Client: The target is nitrogen regulatory protein P-II 1 from Bacillota: MKKVEAIIRPEKLREVIEALRTINVTGFTVTQAQGRGQQKNTTGVYRGKSYTVNLHHKIKIEIVVSNHKVQETIQTLIRTAQTGEMGDGKIFVSTIEEMYNIRTGEPDETIDELM

The starting design is a 74-residue minibinder: DDDDDDDEDLRPFFIRLVRDNPGEDNIVALRFTPTSKKTGTGTLTYVIAAGDTYTKDATIEDVYDIIDDWLALQ

Predicted complex (target, then binder):
Amino acid sequence: MKKVEAIIRPEKLREVIEALRTINVTGFTVTQAQGRGQQKNTTGVYRGKSYTVNLHHKIKIEIVVSNHKVQETIQTLIRTAQTGEMGDGKIFVSTIEEMYNIRTGEPDETIDELM
Amino acid sequence: DDDDDDDEDLRPFFIRLVRDNPGEDNIVALRFTPTSKKTGTGTLTYVIAAGDTYTKDATIEDVYDIIDDWLALQ
């Protein structure tokens, strides 16, 4: 199994979710992230001091997929999330050695479900 | 072949929605169980931060509206 983590623009989230559903990726976690990454900094002035604050919101999507599905998932994320501009985000892929369902205590071969 | 998926797979589709300090009535997870991919109808089960779970008839557009509303939260 592979874990796919995508950092994307918030305004792309709906299109990404729709596309993931179309390729039968059926479960993922979406996190609102306030990062200090290489996204554009917000610059403002408060009480006469200039501040640069890296508060630009990004969305993190975490997906676990079978090995044969990982390339389709990556290409779907790129196709739907890219604009061609700086700040489009990144995709990280890692191998999952083992996954366990906490409710059952058993090894898990299926992506986590809400219930 | 992109258009032959209408009658393939009606598996539940689930999303966890994570943010700092959700209000008690904010949705934090949902599952949509389609009855027709063509019409987008199905059953929506969702959980709010207070821990309560709700189930209703819905469409996939209701799921996307929840996502849009979640993105708009501060």

How does it sit?

Consultant: Every structure and binding outcome here is a prediction, with no measured affinity behind it. The binder's first strand pairs with a target strand, with Phe14, Arg16 and Val18 making backbone hydrogen bonds along the target's Thr26 to Gln32. The binder's helix lies alongside. Its Ile67, Trp70 and Leu71 gather around the target's Leu13, while its Glu61 and Asp68 form salt bridges with the target's Arg14. This design is our first template, the running best against which a variant is compared.

Client: What happens with P12K, R16V and V18H?

Consultant: The variant is predicted to bind worse. Binder Lys12 only grazes the target's Thr26, as proline does. Val16 and His18 keep the backbone pairing and the packing on the target's Thr29 and Thr31, so the contacts don't explain the decline.

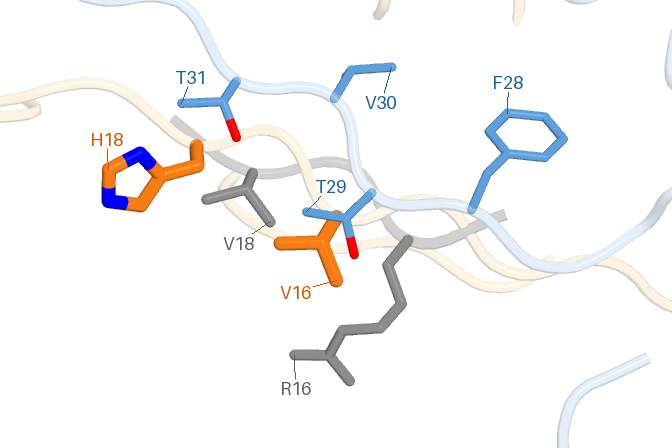
R16V and V18H beside target Phe28 to Thr31, with old side chains gray, new ones orange and target residues blue. Here and below, any dashes link polar atoms that lie close in one sampled model; the text goes by what most predictions agree on, which may be fewer bonds.

Client: And R19L with L30M?

Consultant: Predicted affinity decreases. In the binder's loop, Arg19 rests against the target's Gln32, whereas leucine finds no stable contact, and neighboring Val18 loses its backbone bond to that glutamine. The end of the strand pairing may be loosening, even though binder Leu17 gains packing on target Val30. Binder position 30 stays marginal.

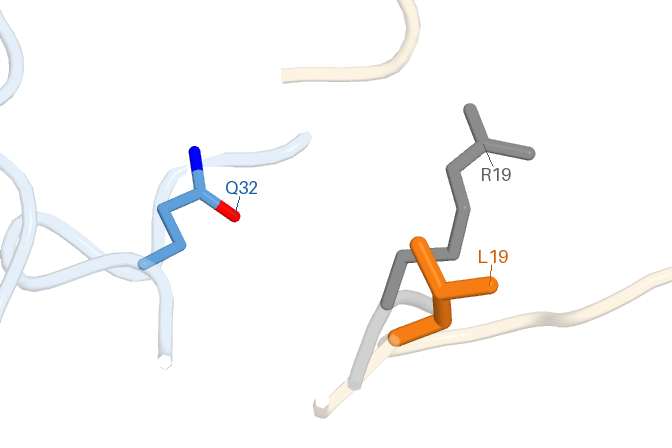
R19L near target Gln32.

Client: What about L17E and E61D?

Consultant: They are computed to be highly unfavorable, and no reliable pose emerges. Binder Leu17 lies at the fringe of the target's Val30, where a charge could be costly to bury. Aspartate at 61 also has less reach than the glutamate that pairs with the target's Arg14. Either could contribute.

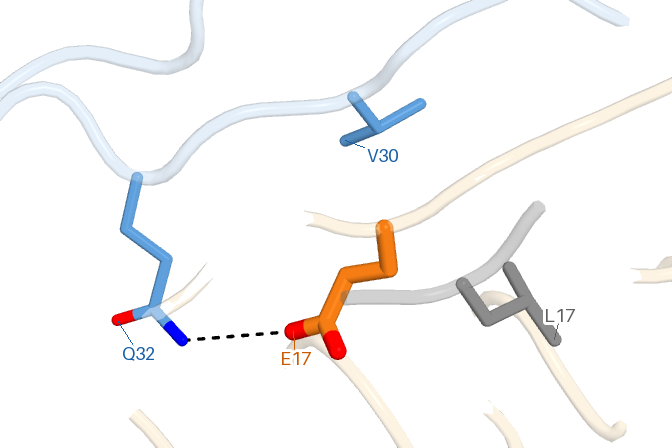
L17E with target Val30 and Gln32.

Client: How do F14Q, I15W and L71I fare?

Consultant: They are predicted to weaken binding greatly, leaving the binder without a credible placement. In the template, Phe14 lies against the target's Asp112 and Glu113, Ile15 against its Ile17 and Phe28, and Leu71 against its Pro10, Leu13 and Ile59. A bulky tryptophan might crowd the middle patch, but all of these sites change together.

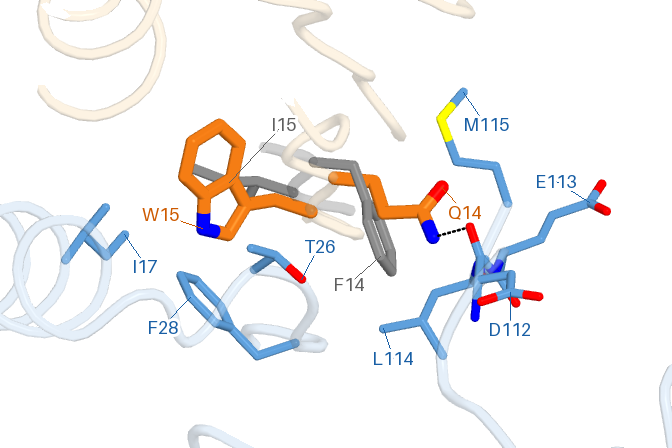
F14Q and I15W among target Ile17, Thr26, Phe28 and Asp112 to Met115.

Client: Suppose we make L30F and W70S.

Consultant: That is expected to hurt badly. Binder Trp70 spans the target's Leu13, Val30, Thr31, Gln32 and Ile59, and its backbone bonds to Gln32. Neither Ser70 nor Phe30 holds a contact. Binder Leu71 also leaves the target's Pro10 and Leu13, and binder Phe13 leaves its Phe28. Losing the broad indole ring is the likelier cause, since Leu30 hardly reaches the target.

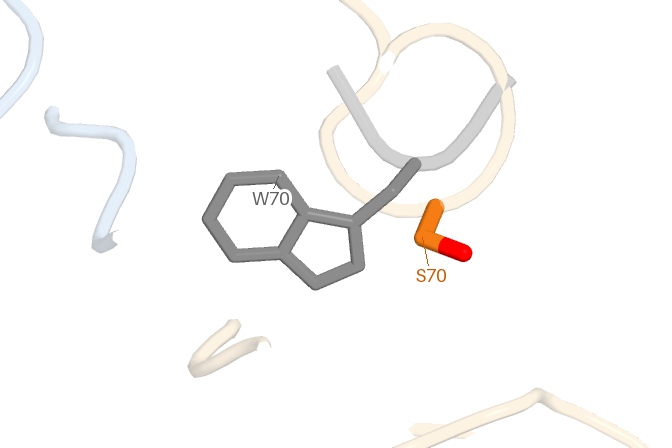
W70S, with the old binder laid onto the new pose.

Client: What do F14Y and L71F do?

Consultant: Together they are predicted to bind worse. Binder Tyr14 keeps phenylalanine's contacts and adds a hydrogen bond to the backbone of the target's Asp112. Phe71 retains the target's Pro10 and gains a backbone bond to Gln32, but gives up Leu13 and Ile59. The ring may fit that hydrophobic patch poorly.

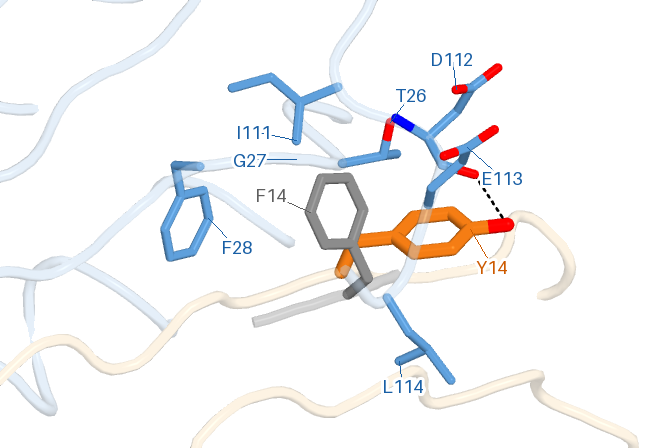
F14Y beside target Thr26 to Phe28 and Ile111 to Leu114.

Client: And R31Y, W70L and L71M?

Consultant: Predicted affinity falls steeply, with no dependable pose. Binder Arg31 only brushes the target's Leu114, so suspicion falls on the helix, where Trp70 and Leu71 both cover the target's Leu13 and Ile59. Leucine and methionine are hydrophobic too, but may not supply the shape needed.

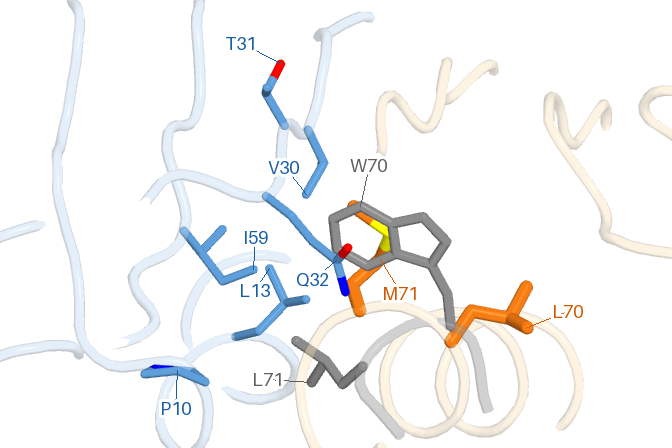
W70L and L71M with target Pro10, Leu13, Val30 to Gln32 and Ile59.

Client: What comes of F14N, R16I and F32M?

Consultant: The set is computed to be unfavorable. Binder Asn14 bonds to the backbone of the target's Asp112 but lacks the ring's packing on Asp112 and Glu113, which may matter more. Ile16 preserves arginine's contacts, and Met32 loses a faint touch on the target's Arg21. New contacts from binder Tyr64 to target Ile17 and Arg21 don't rescue it.

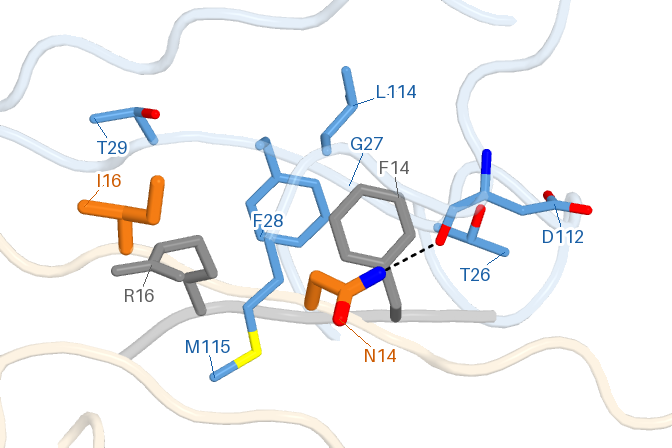
F14N and R16I near target Thr26 to Thr29, Asp112, Leu114 and Met115.

Client: How about D20Q with L30M?

Consultant: Predicted affinity is essentially unchanged, so the template stays. Binder position 20 has no lasting target contact either way, and 30 still skims the target's Leu114. Binder Tyr64 picks up target Ile17 without evident benefit. Since L30M seems tolerated here, R19L becomes the stronger suspect in the earlier pair.

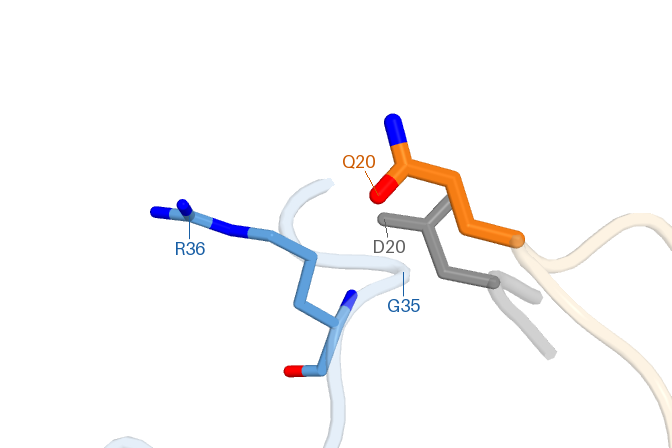
D20Q with target Gly35 and Arg36.

Client: What if we make R16I, L17I and V47I?

Consultant: The variant is predicted to bind far worse, and its position is uncertain. In the template, Arg16 pairs with the target's Phe28 and Val30, Leu17 borders Val30, and Val47 touches Leu114. Isoleucine usually suits strands, but its branching near the backbone could disturb packing here. The contacts can't settle it.

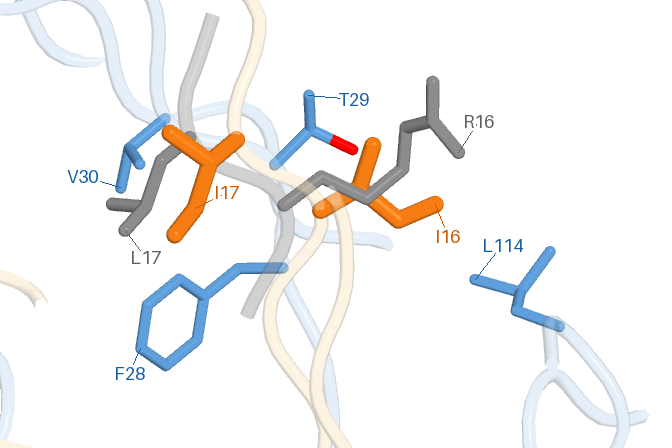
R16I and L17I beside target Phe28 to Val30 and Leu114.

Client: And I67V with W70Q?

Consultant: They are expected to hurt. The shorter binder Val67 keeps the target's Leu13 but no longer reaches its Ile17, and polar Gln70 holds none of tryptophan's contacts. Binder Leu71 trades the target's Pro10 and Leu13 for Val30 and Gln32, apparently shifting toward the vacancy without making up for it.

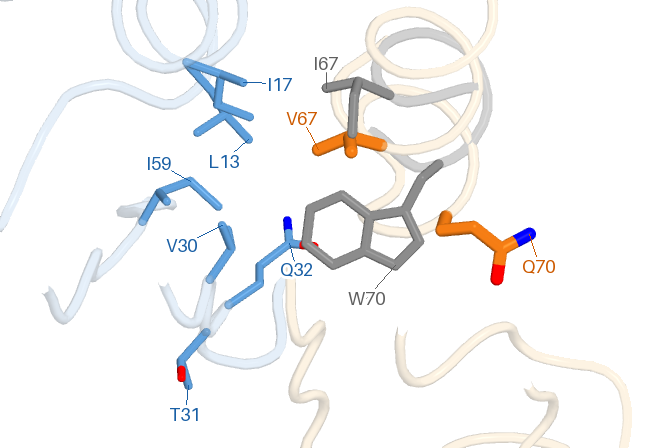
I67V and W70Q among target Leu13, Ile17, Val30 to Gln32 and Ile59.

Client: What about R19K, L30A and I67P?

Consultant: These are predicted to weaken binding severely, with no trustworthy pose. Binder Ile67 packs from within the helix onto the target's Leu13 and Ile17. Proline lacks the backbone hydrogen a helix needs, making it a plausible culprit, though the edits at Arg19, by the target's Gln32, and at peripheral Leu30 may add to the effect.

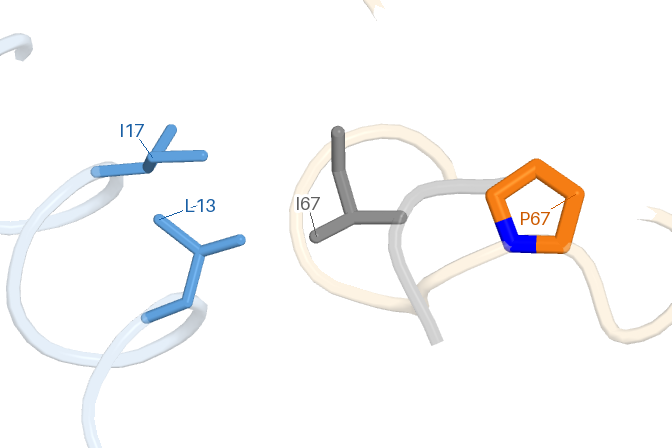
I67P near target Leu13 and Ile17, with the variant laid onto the earlier design's pose.

Client: How do F13M and L71V turn out?

Consultant: Predicted affinity increases greatly, and this becomes the template. Binder Met13 keeps the target's Arg21 and Thr26 while releasing Ile17 and Phe28. Val71 keeps the target's Pro10 and Leu13 while releasing Ile59. The gains come elsewhere: binder Arg11 packs against target Thr26, the backbone of Pro12 bonds to it, and binder Leu17 settles on target Val30. Slimmer side chains may let the strand seat more fully, but neither edit can be credited alone.

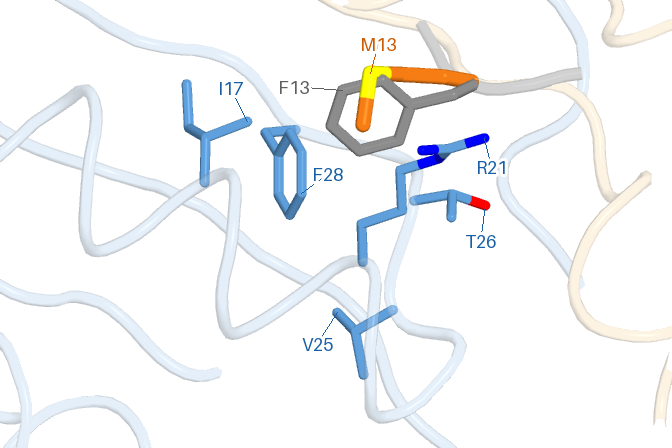
F13M with target Ile17, Arg21, Val25, Thr26 and Phe28.

Client: From that template, what do R19H and V47Q do?

Consultant: They are computed to be unfavorable. Binder His19 loses arginine's contact with the target's Gln32, and Val18 again loses its backbone bond there. Binder Val47 sits on the target's Met115 in this template, and polar glutamine gives that up. Binder Ala29 also leaves Met115, and Ile15 leaves target Ile17, suggesting a wider loosening.

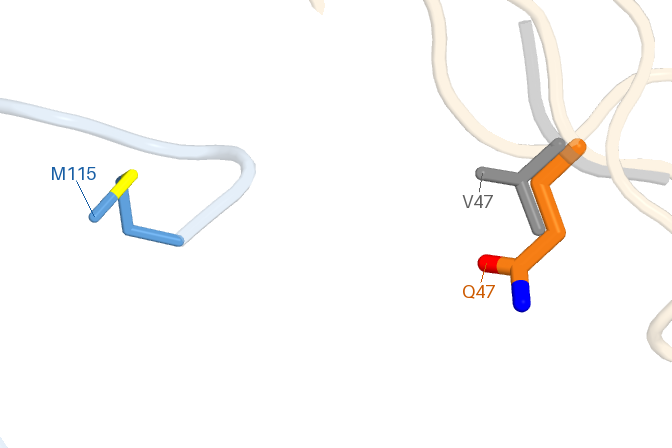
V47Q beside target Met115.

Client: And F14Y, V18I and I67L?

Consultant: This combination is predicted to strengthen binding and is carried forward as the template. Binder Tyr14 keeps the ring packing and adds the bond to the target's Asp112 backbone. Ile18 preserves the strand pairing and reaches target Thr29 as well as Thr31, while Leu67 still covers target Leu13 and Ile17. Binder Met13 gains target Phe28, though Ile15 and Tyr64 lose target Ile17, and Glu8 loses a bond to target Asn24. F14Y also appears in the weaker variant with L71F, so its hydrogen bond alone guarantees nothing.

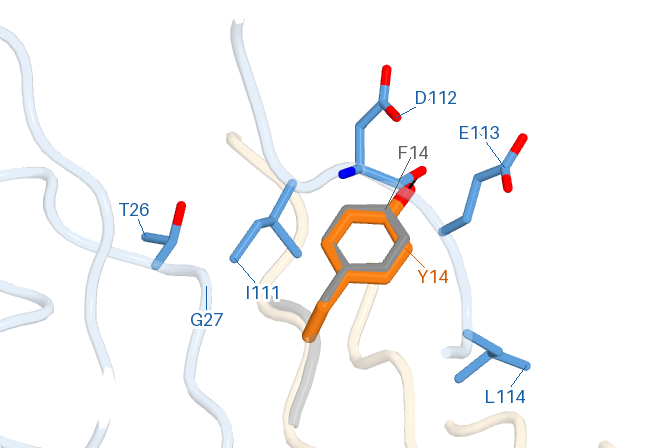
F14Y beside target Thr26, Gly27 and Ile111 to Leu114.

Client: What happens with R11H, Y14I and R16M?

Consultant: The variant is predicted to bind worse. Each edit removes a hydrogen bond to the target's backbone: binder Arg11's to Asn24, Tyr14's to Asp112 and Arg16's to Met115. Packing on target Thr26 and Met115 also thins. The strand stays paired and Ile14 adds target Ile111, but that apparently can't replace the long polar side chains.

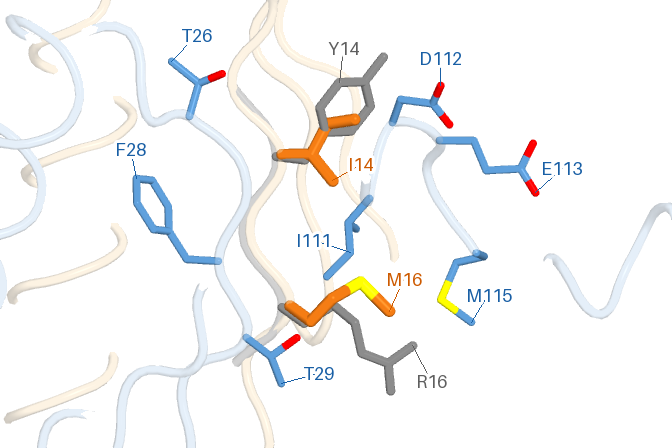
Y14I and R16M near target Thr26, Phe28, Thr29, Ile111 to Glu113 and Met115.

Client: And R11W, P34A and D68H?

Consultant: They are expected to hurt considerably. Binder Trp11 loses arginine's hold on the target's Asn24 and Thr26, while Ala34 stays marginal. His68 gives up aspartate's salt bridge to target Arg14 and meets target Tyr46 and Tyr51 instead. Binder Asp65 also loses its bridge to Arg14, and Trp70 its bond to target Gln32, suggesting a displaced helix.

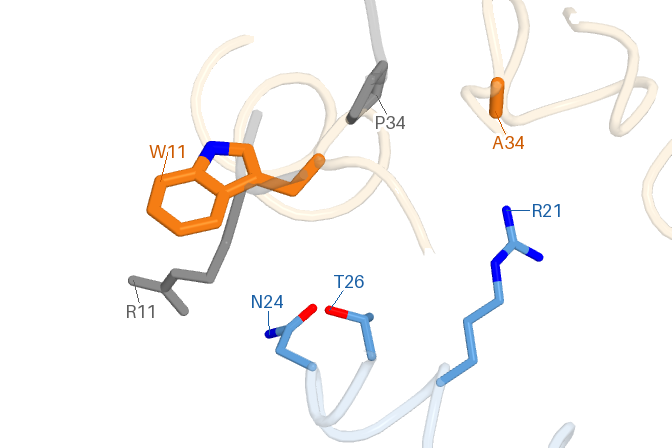
R11W and P34A with target Arg21, Asn24 and Thr26.

Client: Which design is best overall?

Consultant: The one carrying F13M, F14Y, V18I, I67L and L71V. It has a confidently modelled interface and is predicted to bind far better than the start: DDDDDDDEDLRPMYIRLIRDNPGEDNIVALRFTPTSKKTGTGTLTYVIAAGDTYTKDATIEDVYDILDDWVALQ

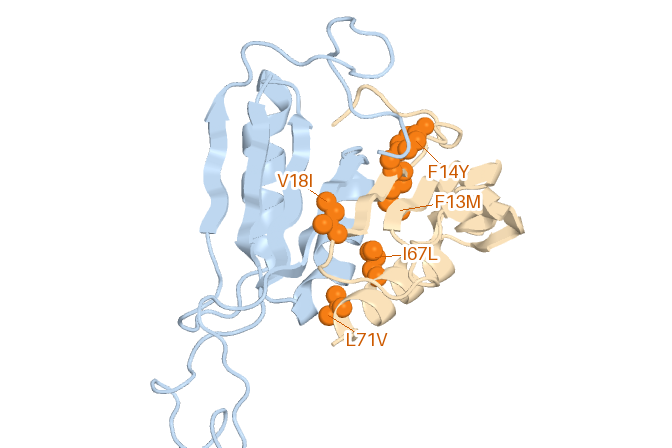
The final complex, with the target pale blue, the binder pale orange and side chains that differ from the start as orange spheres.

Client: So what does this target want from a binder?

Consultant: The predictions favor a strand paired along the target's Thr26 to Gln32, with flexible methionine at binder position 13, tyrosine at 14 and hydrophobic residues at 15, 17 and 18. They favor arginines at 11, 16 and 19, reaching the target's Asn24, Met115 and Gln32. On the binder's helix, they favor Leu67, a broad Trp70 and a compact Val71 around the target's Leu13, with acids at 61, 65 and 68 facing its Arg14.

These preferences are inferred from grouped edits. On that basis, avoid replacing the binder's Trp70 or those arginines, shortening or removing the acids, or putting charge at 17, proline in the helix or a bulky ring at 15 or 71.